# Nanobody variants against a DUF3783 domain-containing protein

The target is a DUF3783 domain-containing protein from Eubacteriales: MKETILLFHIPDKEKLLKIEMALFPLHVRLKHVKEEEYHQPLGVLAGIKDAVPAEGTYTGSALPDTMVVFAFFDDNRLNQALAALKKSGAGPLPYKAVLTPTNQFWTAHECFTELKREHEAMTP

The starting nanobody, numbered sequentially along its chain, is: EVQLVESGGGLVQPGRSLTLSCAASGFIVSTAIMGWYRQAPGKQRELVAAIVGERINYADSVKGRFTISRDNAKNSIYLQMNSLRPEDTALYYCARELNRVGLGDKIVWGQGTQVTVSS

Predicted starting complex, target first:
Amino acid sequence: MKETILLFHIPDKEKLLKIEMALFPLHVRLKHVKEEEYHQPLGVLAGIKDAVPAEGTYTGSALPDTMVVFAFFDDNRLNQALAALKKSGAGPLPYKAVLTPTNQFWTAHECFTELKREHEAMTP
Amino acid sequence: EVQLVESGGGLVQPGRSLTLSCAASGFIVSTAIMGWYRQAPGKQRELVAAIVGERINYADSVKGRFTISRDNAKNSIYLQMNSLRPEDTALYYCARELNRVGLGDKIVWGQGTQVTVSS
């Protein structure tokens, strides 16, 4: 599977450009997920073979913040991508997930909700 | 340390039922993403069912036949498998998952319990 990074909710064009330029040298697939696709399972968005797309168009709210999902990376490649993002100057990206066998069935909002829960569990 | 111990596997005839159990230690199951996976000979390990909070997901191949549940008092999860088919034959694993980058191992596995569906 092609290493893929899903980018959700980056309305600041300067932030988006910095992220894109930082990730470009890694030769990974970047997918800018449109809000109309937020009802799709993450596995569909990442391009998992035989994943079943949901029908229709998403009409709900935007995500509360930027989310980044890494699919089909091994640990070494993931660390390279994280280092590139850290050097990008785009600022903090606190909501980063890996695609897993469980979350491939989740929508963007479901994944974000769980990331927020996991993040808050780490906070004193 | 995090540990997961599966039990309840065995040899059953097609159309019969089994219940798998997974006892967890080192963390509280109600706060985690918990799943059942299976691996048939020569195939990749695949998700069967997962539970996190009140959300439950099933693989399409088992929907309507399998039920995942959680017993917080026993710190355990279960997989009720009804209407078993020969294609359900596999080594079944309990797992705890993390989504967030940087929190530790993405998945912790149990040792597995064998389910064989054969006449």
């Amino acid at each position: 599977m092609k290493e893929t990074i899903l980018l959700f909710h980056i309305p600041d064009k300067e932030k988006l450009l910095k992220i894109e330029m930082a990730l470009f040298p890694l030769h990974v697939r970047l997918k800018h997920v449109k809000e109309e696709e937020y009802h799709q399972p993450l596995g569909v968005l990442a391009g998992i073979k035989d994943a079943v797309p949901a029908e229709g168009t998403y009409t709900g709210s935007a995500l509360p913040d930027t989310m980044v999902v890494f699919a089909f990376f091994d640990d070494n490649r993931l660390n390279q991508a994280l280092a590139a993002l850290k050097k990008s100057g785009a600022g903090p990206l606190p909501y980063k997930a890996v695609l897993t066998p469980t979350n491939q069935f989740w929508t963007a909002h479901e994944c974000f909700t769980e990331l927020k829960r996991e993040h808050e569990a780490m906070t004193p | 340390e995090v540990q997961l111990v599966e039990s309840g596997g065995g040899l059953v005839q097609p159309g019969r039922s089994l219940t798998l159990s997974c006892a967890a230690s080192g963390f509280i199951v109600s706060t985690a993403i918990m799943g059942w996976y299976r691996q048939a000979p020569g195939k990749q390990r695949e998700l069967v069912a997962a539970i996190v909070g009140e959300r439950i997901n099933y693989a399409d191949s088992v929907k309507g036949r399998f039920t995942i549940s959680r017993d917080n008092a026993k710190n355990s999860i279960y997989l009720q498998m009804n209407s078993l088919r020969p294609e359900d034959t596999a080594l079944y694993y309990c797992a705890r998952e993390l989504n967030r980058v940087g929190l530790g191992d993405k998945i912790v596995w149990g040792q597995g319990t064998q389910v064989t569906v054969s006449s």

All structures and outcomes here come from comparing computed models, and none is measured.

Problem: Binder V101, in CDR3, rests against target F70, L82, K96 and A97 and pairs backbones with K96. Would ordering V101->F give me a better binder than the starting reference?

Solution: No, a worse one is predicted. The mutant cannot be placed reliably, so its contacts are unknown. The ring may be too large for this hydrophobic pocket.

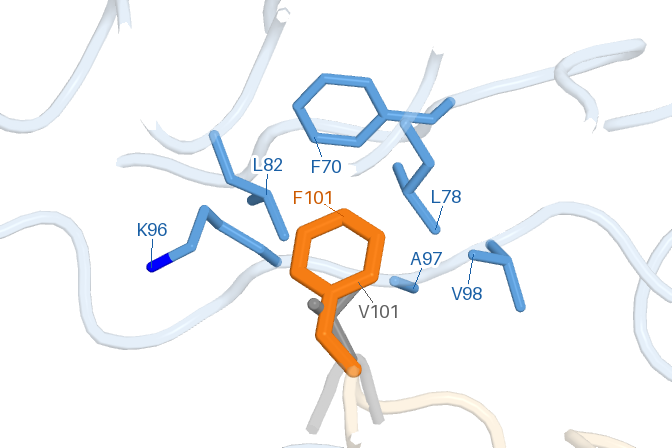
V101->F is shown with the old side chain gray, the new one orange, and target F70, L82, K96 and A97 blue. Only one of the repeated predictions is pictured each time, with dashes for its possible hydrogen bonds; some don't hold up in repeat predictions, and the text doesn't count them.

Problem: Binder K106, in CDR3, touches target V98. Is K106->F affinity-enhancing, affinity-reducing or neutral?

Solution: Neutral in the model, so lysine stays. Phenylalanine keeps target V98 and adds L78, but the extra hydrophobic contact apparently counts for little.

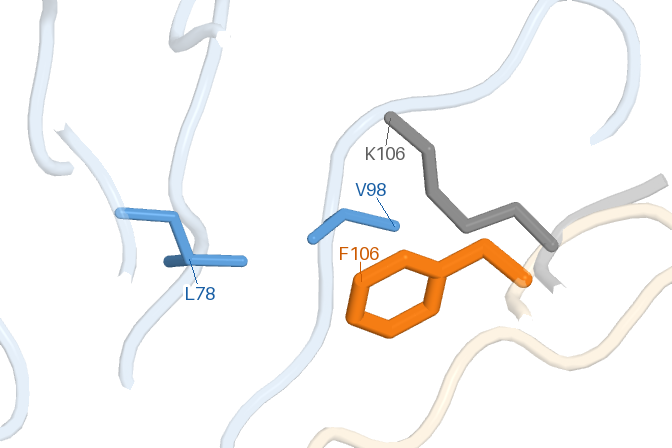
K106->F is shown with target L78 and V98.

Problem: With K106->Y at that same contact with target V98, would the binder hold on more firmly?

Solution: No, it is expected to hold about as firmly, and the reference stands. Tyrosine still meets target V98, while binder R100 loses a hydrogen bond to target P94 and binder L103 leaves target E118. Position 106 seems tolerant.

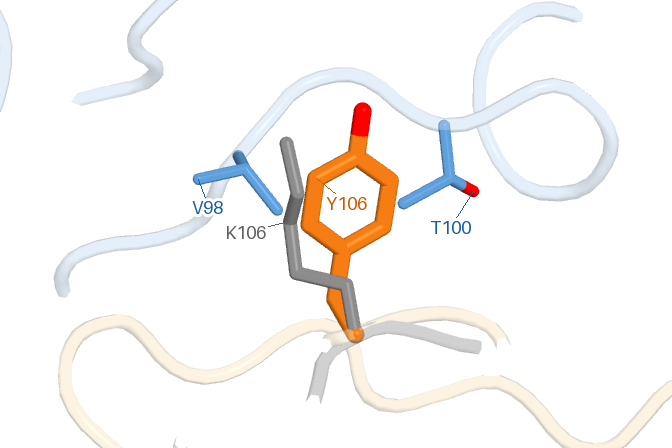
K106->Y is shown with target V98 and T100.

Problem: Binder I33, in CDR1, lies against target T102, W106 and E114. True or false: I33->A strengthens binding?

Solution: False; predicted binding weakens, and no dependable binding arrangement emerges. Alanine is probably too small to cover the target's tryptophan.

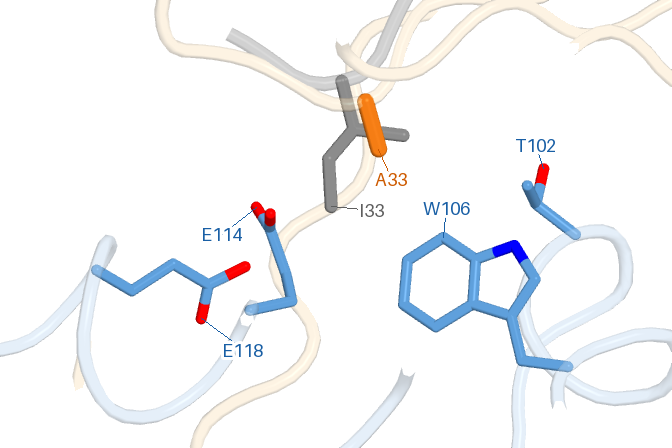
I33->A is shown with target T102, W106 and E114.

Problem: Binder R55, in CDR2, touches target W106 and forms a salt bridge with E110. Binder R100, in CDR3, contacts target P94, L115, E118 and H119. Is R55->P/R100->Q an improvement or a regression?

Solution: A predicted regression, with the binder's placement left uncertain. Lost positive charge or a loop distorted by proline could be responsible, but the two mutations cannot be judged separately.

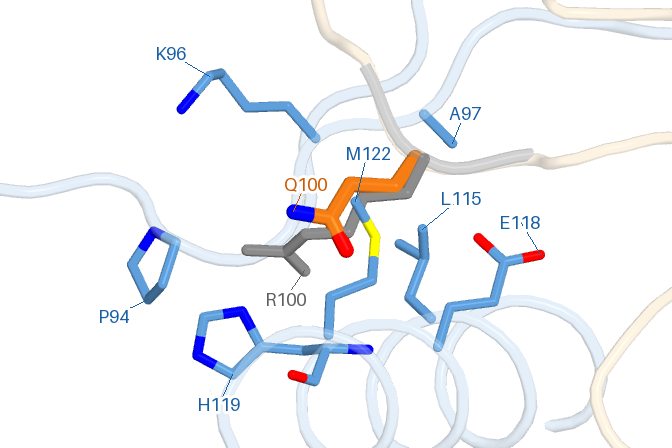
R100->Q is shown with target P94, L115, E118 and H119.

Problem: Consider G53->R/G102->E, which replaces CDR2 and CDR3 glycines that have no lasting target contact. Does it raise, lower or preserve binding?

Solution: It raises predicted binding, and this mutant becomes the reference. Binder R53 forms a salt bridge with target E114 and leans on R117 despite their like charges. Binder E102 pairs with target K96. Binder I33 loses target E114, and binder R100 its bond to target P94. The new charge pairs probably outweigh these losses, though neither mutation is tested alone.

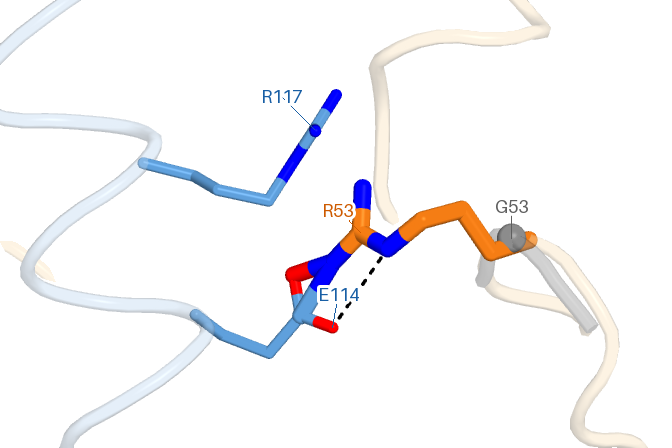
G53->R is shown with target E114 and R117.

Problem: Binder N99, in CDR3, pairs backbones with target V98, hydrogen-bonds to N103 and E118, and touches W106. Would ordering N99->P give me a better binder?

Solution: No, the model gives a worse one. Of those contacts, proline keeps only the backbone bond to target V98. Binder L98 and R100 also lose interactions with target E118. A side chain that cannot hydrogen-bond likely leaves this polar site unsatisfied.

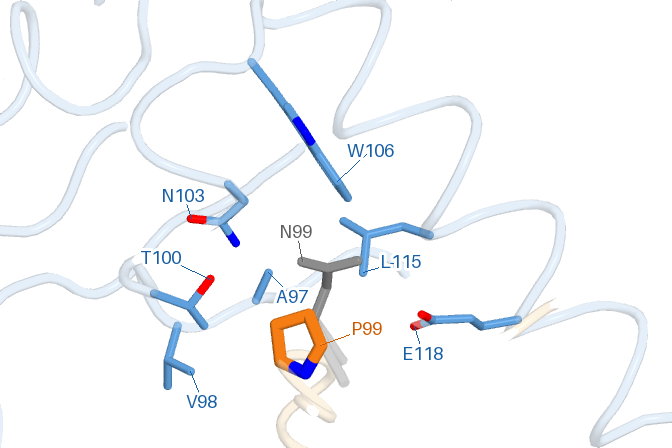
N99->P is shown with target V98, N103, W106 and E118.

Problem: Binder E97, in CDR3, hydrogen-bonds to target T100 and T102. Is E97->N affinity-enhancing, affinity-reducing or neutral?

Solution: Strongly affinity-reducing, by prediction. Asparagine keeps target T102 but loses T100. Binder Y37 gains a bond to target T102, while binder I33 loses contact with it. Glutamate's charge and reach may both matter beside these threonines, although the contacts alone do not explain so large a drop.

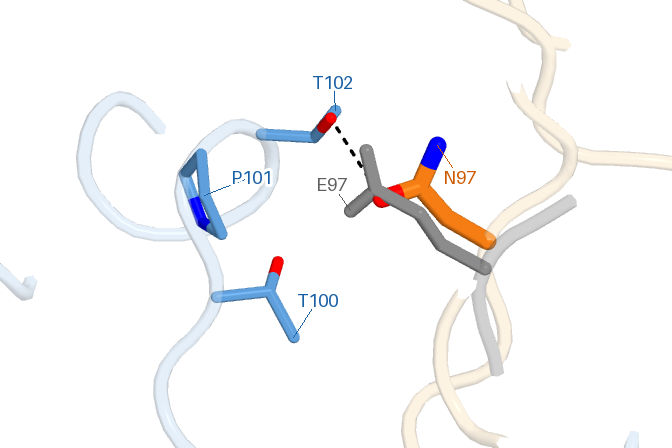
E97->N is shown with target T100, P101 and T102.

Problem: Binder R53 pairs with target E114 and lies against R117. With R53->K, would the binder hold on more firmly?

Solution: No, less firmly in the model. Lysine loses the salt bridge and the packing yet stays near the positive charge of target R117, which gains a bond from the backbone of binder T31. Arginine's longer reach and flat tip probably matter beyond its charge.

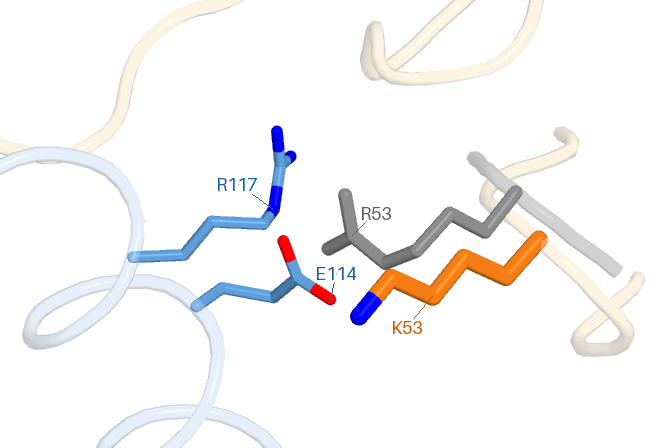
R53->K is shown with target E114 and R117.

Problem: Binder N99 contacts target V98, N103, W106 and E118. True or false: N99->Y strengthens binding?

Solution: False; computed binding gets weaker. Tyrosine adds contacts with target E114 and L115 but gives up the bond to N103, and the binder backbone at 99 and 100 releases target E118. The ring seems to disrupt hydrogen bonds that extra packing cannot replace.

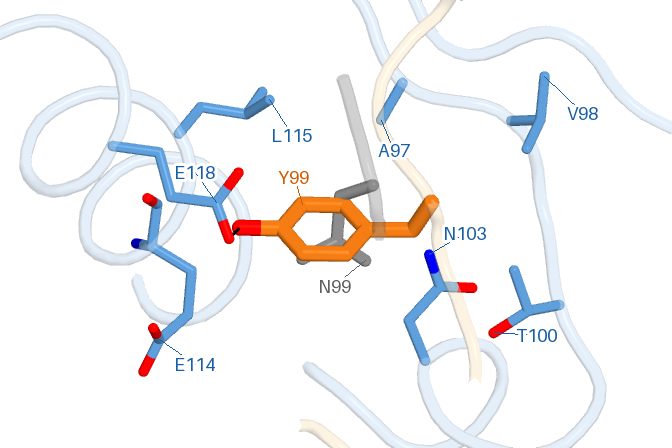
N99->Y is shown with target V98, N103, E114, L115 and E118.

Problem: Binder L103, in CDR3, touches target M122. Is L103->V an improvement or a regression over the reference?

Solution: A predicted improvement, and it is carried forward. Valine keeps target M122, which binder L98 now reaches too. Binder I33 loses target T102, and binder E97 its bond to target T100, so that bond appears dispensable. The smaller side chain may let the loop settle around the methionine.

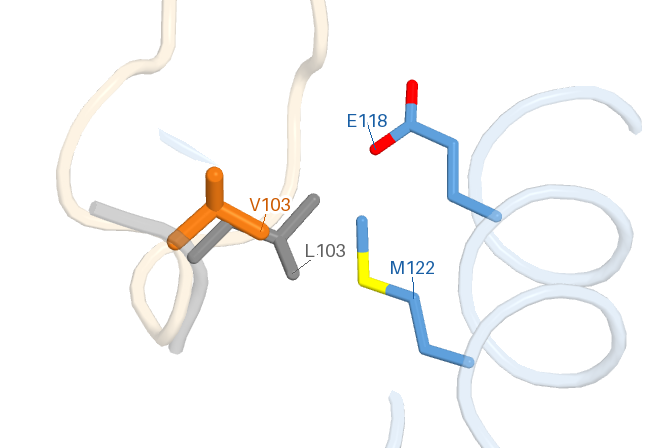
L103->V is shown with target E118 and M122.

Problem: Binder E102 forms a salt bridge with target K96. Does E102->D raise, lower or preserve binding?

Solution: It lowers modelled binding. Aspartate finds no stable partner, and binder L98 and V103 both leave target M122. The charge is unchanged, so the shorter side chain probably falls short of the lysine and shifts the loop.

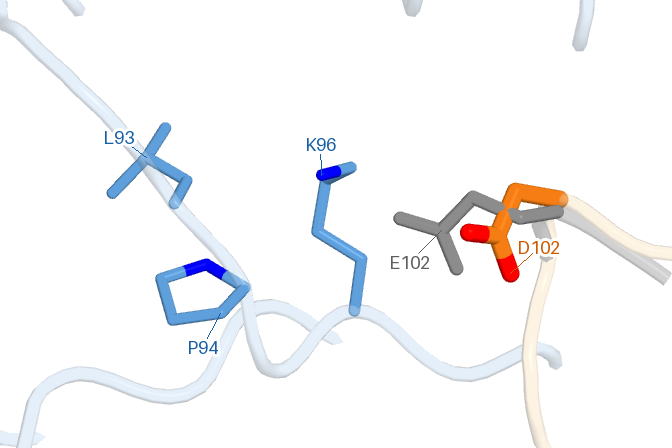
E102->D is shown with target L93, P94 and K96.

Problem: Binder N57, in CDR2, sits against target F105. Would ordering N57->R give me a better binder?

Solution: No, a worse one is expected. Arginine keeps target F105, and binder I33 and E97 regain their threonine contacts, but binder A50 and V52 lose target T102 and W106, respectively. The longer side chain may push CDR2 off this patch.

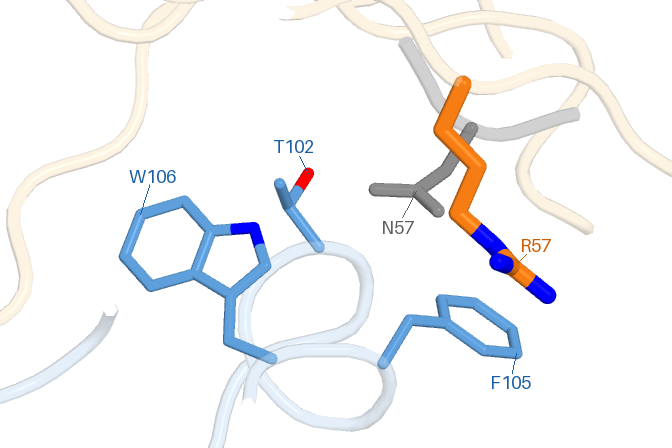
N57->R is shown with target T102, F105 and W106.

Problem: Binder L98, in CDR3, touches target E118 and M122. Is L98->Y affinity-enhancing, affinity-reducing or neutral?

Solution: Affinity-enhancing in the model, making this mutant the reference. Tyrosine retains only target M122, while binder N57 gains a hydrogen bond to target W106. The benefit may be indirect, as the ring's own contacts do not explain it.

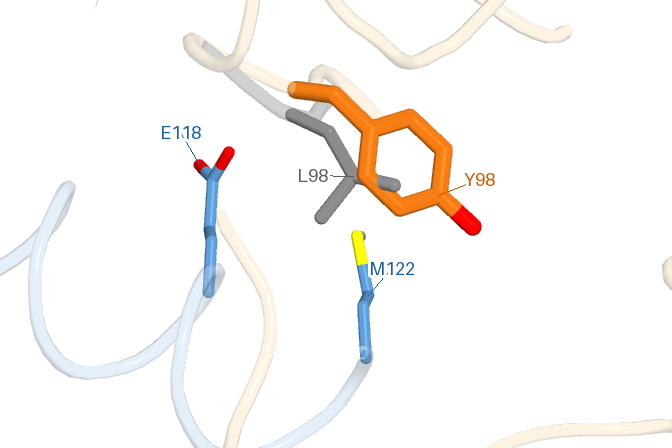
L98->Y is shown with target E118 and M122.

Problem: Binder R100 lies along target L115, E118, H119 and M122, bonding to H119 and, through its backbone, to E118. With R100->M, would the binder hold on more firmly?

Solution: No, about as firmly by prediction, so arginine stays. Methionine loses target L115 and the H119 hydrogen bond but keeps the rest. Packing and the backbone bond seem to matter more here than charge.

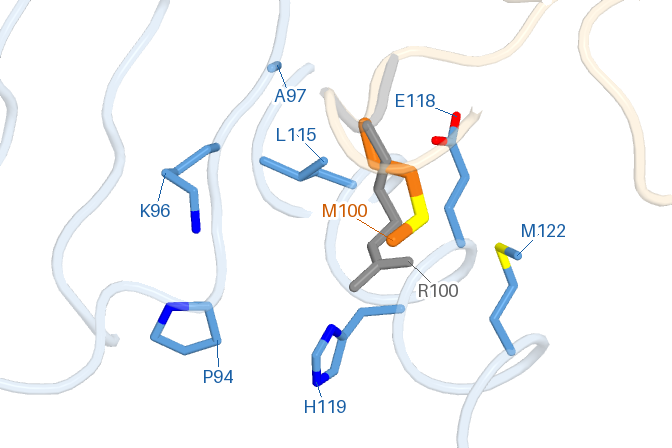
R100->M is shown with target L115, E118, H119 and M122.

Problem: Binder N99 hydrogen-bonds to target V98, N103 and E118. True or false: N99->T strengthens binding?

Solution: False; predicted binding weakens. Threonine keeps the backbone bonds and touches target A97 and L115, but loses the side-chain bonds to N103 and E118. Binder N57 also loses its bond to target W106. Like proline and tyrosine, threonine misses target N103, suggesting that this link matters.

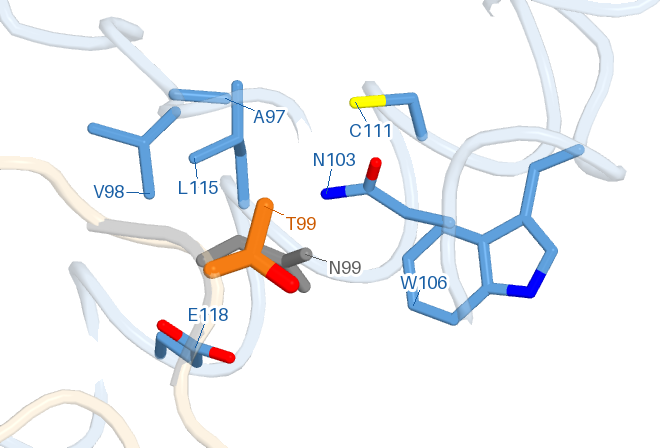
N99->T is shown with target A97, V98, N103, L115 and E118.

Problem: Binder R100 rests on the target helix at L115, E118, H119 and M122. Is R100->H an improvement or a regression?

Solution: Neither; it is computed to perform on par, and the reference stands. Histidine keeps those contacts and adds a bond to the backbone of target P94. Binder E102 replaces binder Y98 against target M122 and gives up its salt bridge with target K96. The gains and losses may cancel.

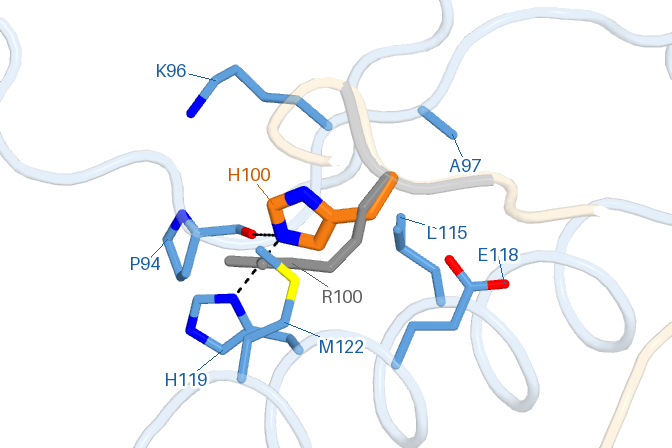
R100->H is shown with target P94, L115, E118, H119 and M122.

The best design overall carries G53->R/L98->Y/G102->E/L103->V. It has a confidently modelled interface and is predicted to bind far better than the start.

Its sequence is: EVQLVESGGGLVQPGRSLTLSCAASGFIVSTAIMGWYRQAPGKQRELVAAIVRERINYADSVKGRFTISRDNAKNSIYLQMNSLRPEDTALYYCAREYNRVEVGDKIVWGQGTQVTVSS

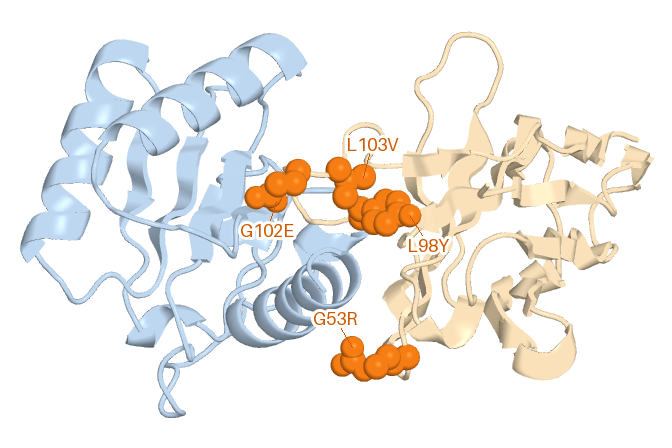
The final complex shows the target in pale blue and the binder in pale orange, with side chains that differ from the start as orange spheres.

Against this target, the predictions favor a CDR3 whose backbone pairs with the target strand at K96 and V98. They prefer a compact valine at binder 101 for the pocket around target F70 and L82, asparagine at binder 99 for target N103 and E118, and especially glutamate at binder 97 beside target T102. Binder Y98 and V103 suit target M122, and binder I33 supplies hydrophobic bulk against target W106. Long charged side chains are favored at binder R53, facing target E114, and binder E102, facing target K96.

Binder position 100 accepts methionine or histidine, and 106 accepts phenylalanine or tyrosine, without predicted gain. The models disfavor shortening binder 33, 53, 97 or 102, enlarging 57 or 101, replacing N99, and combining proline at 55 with glutamine at 100.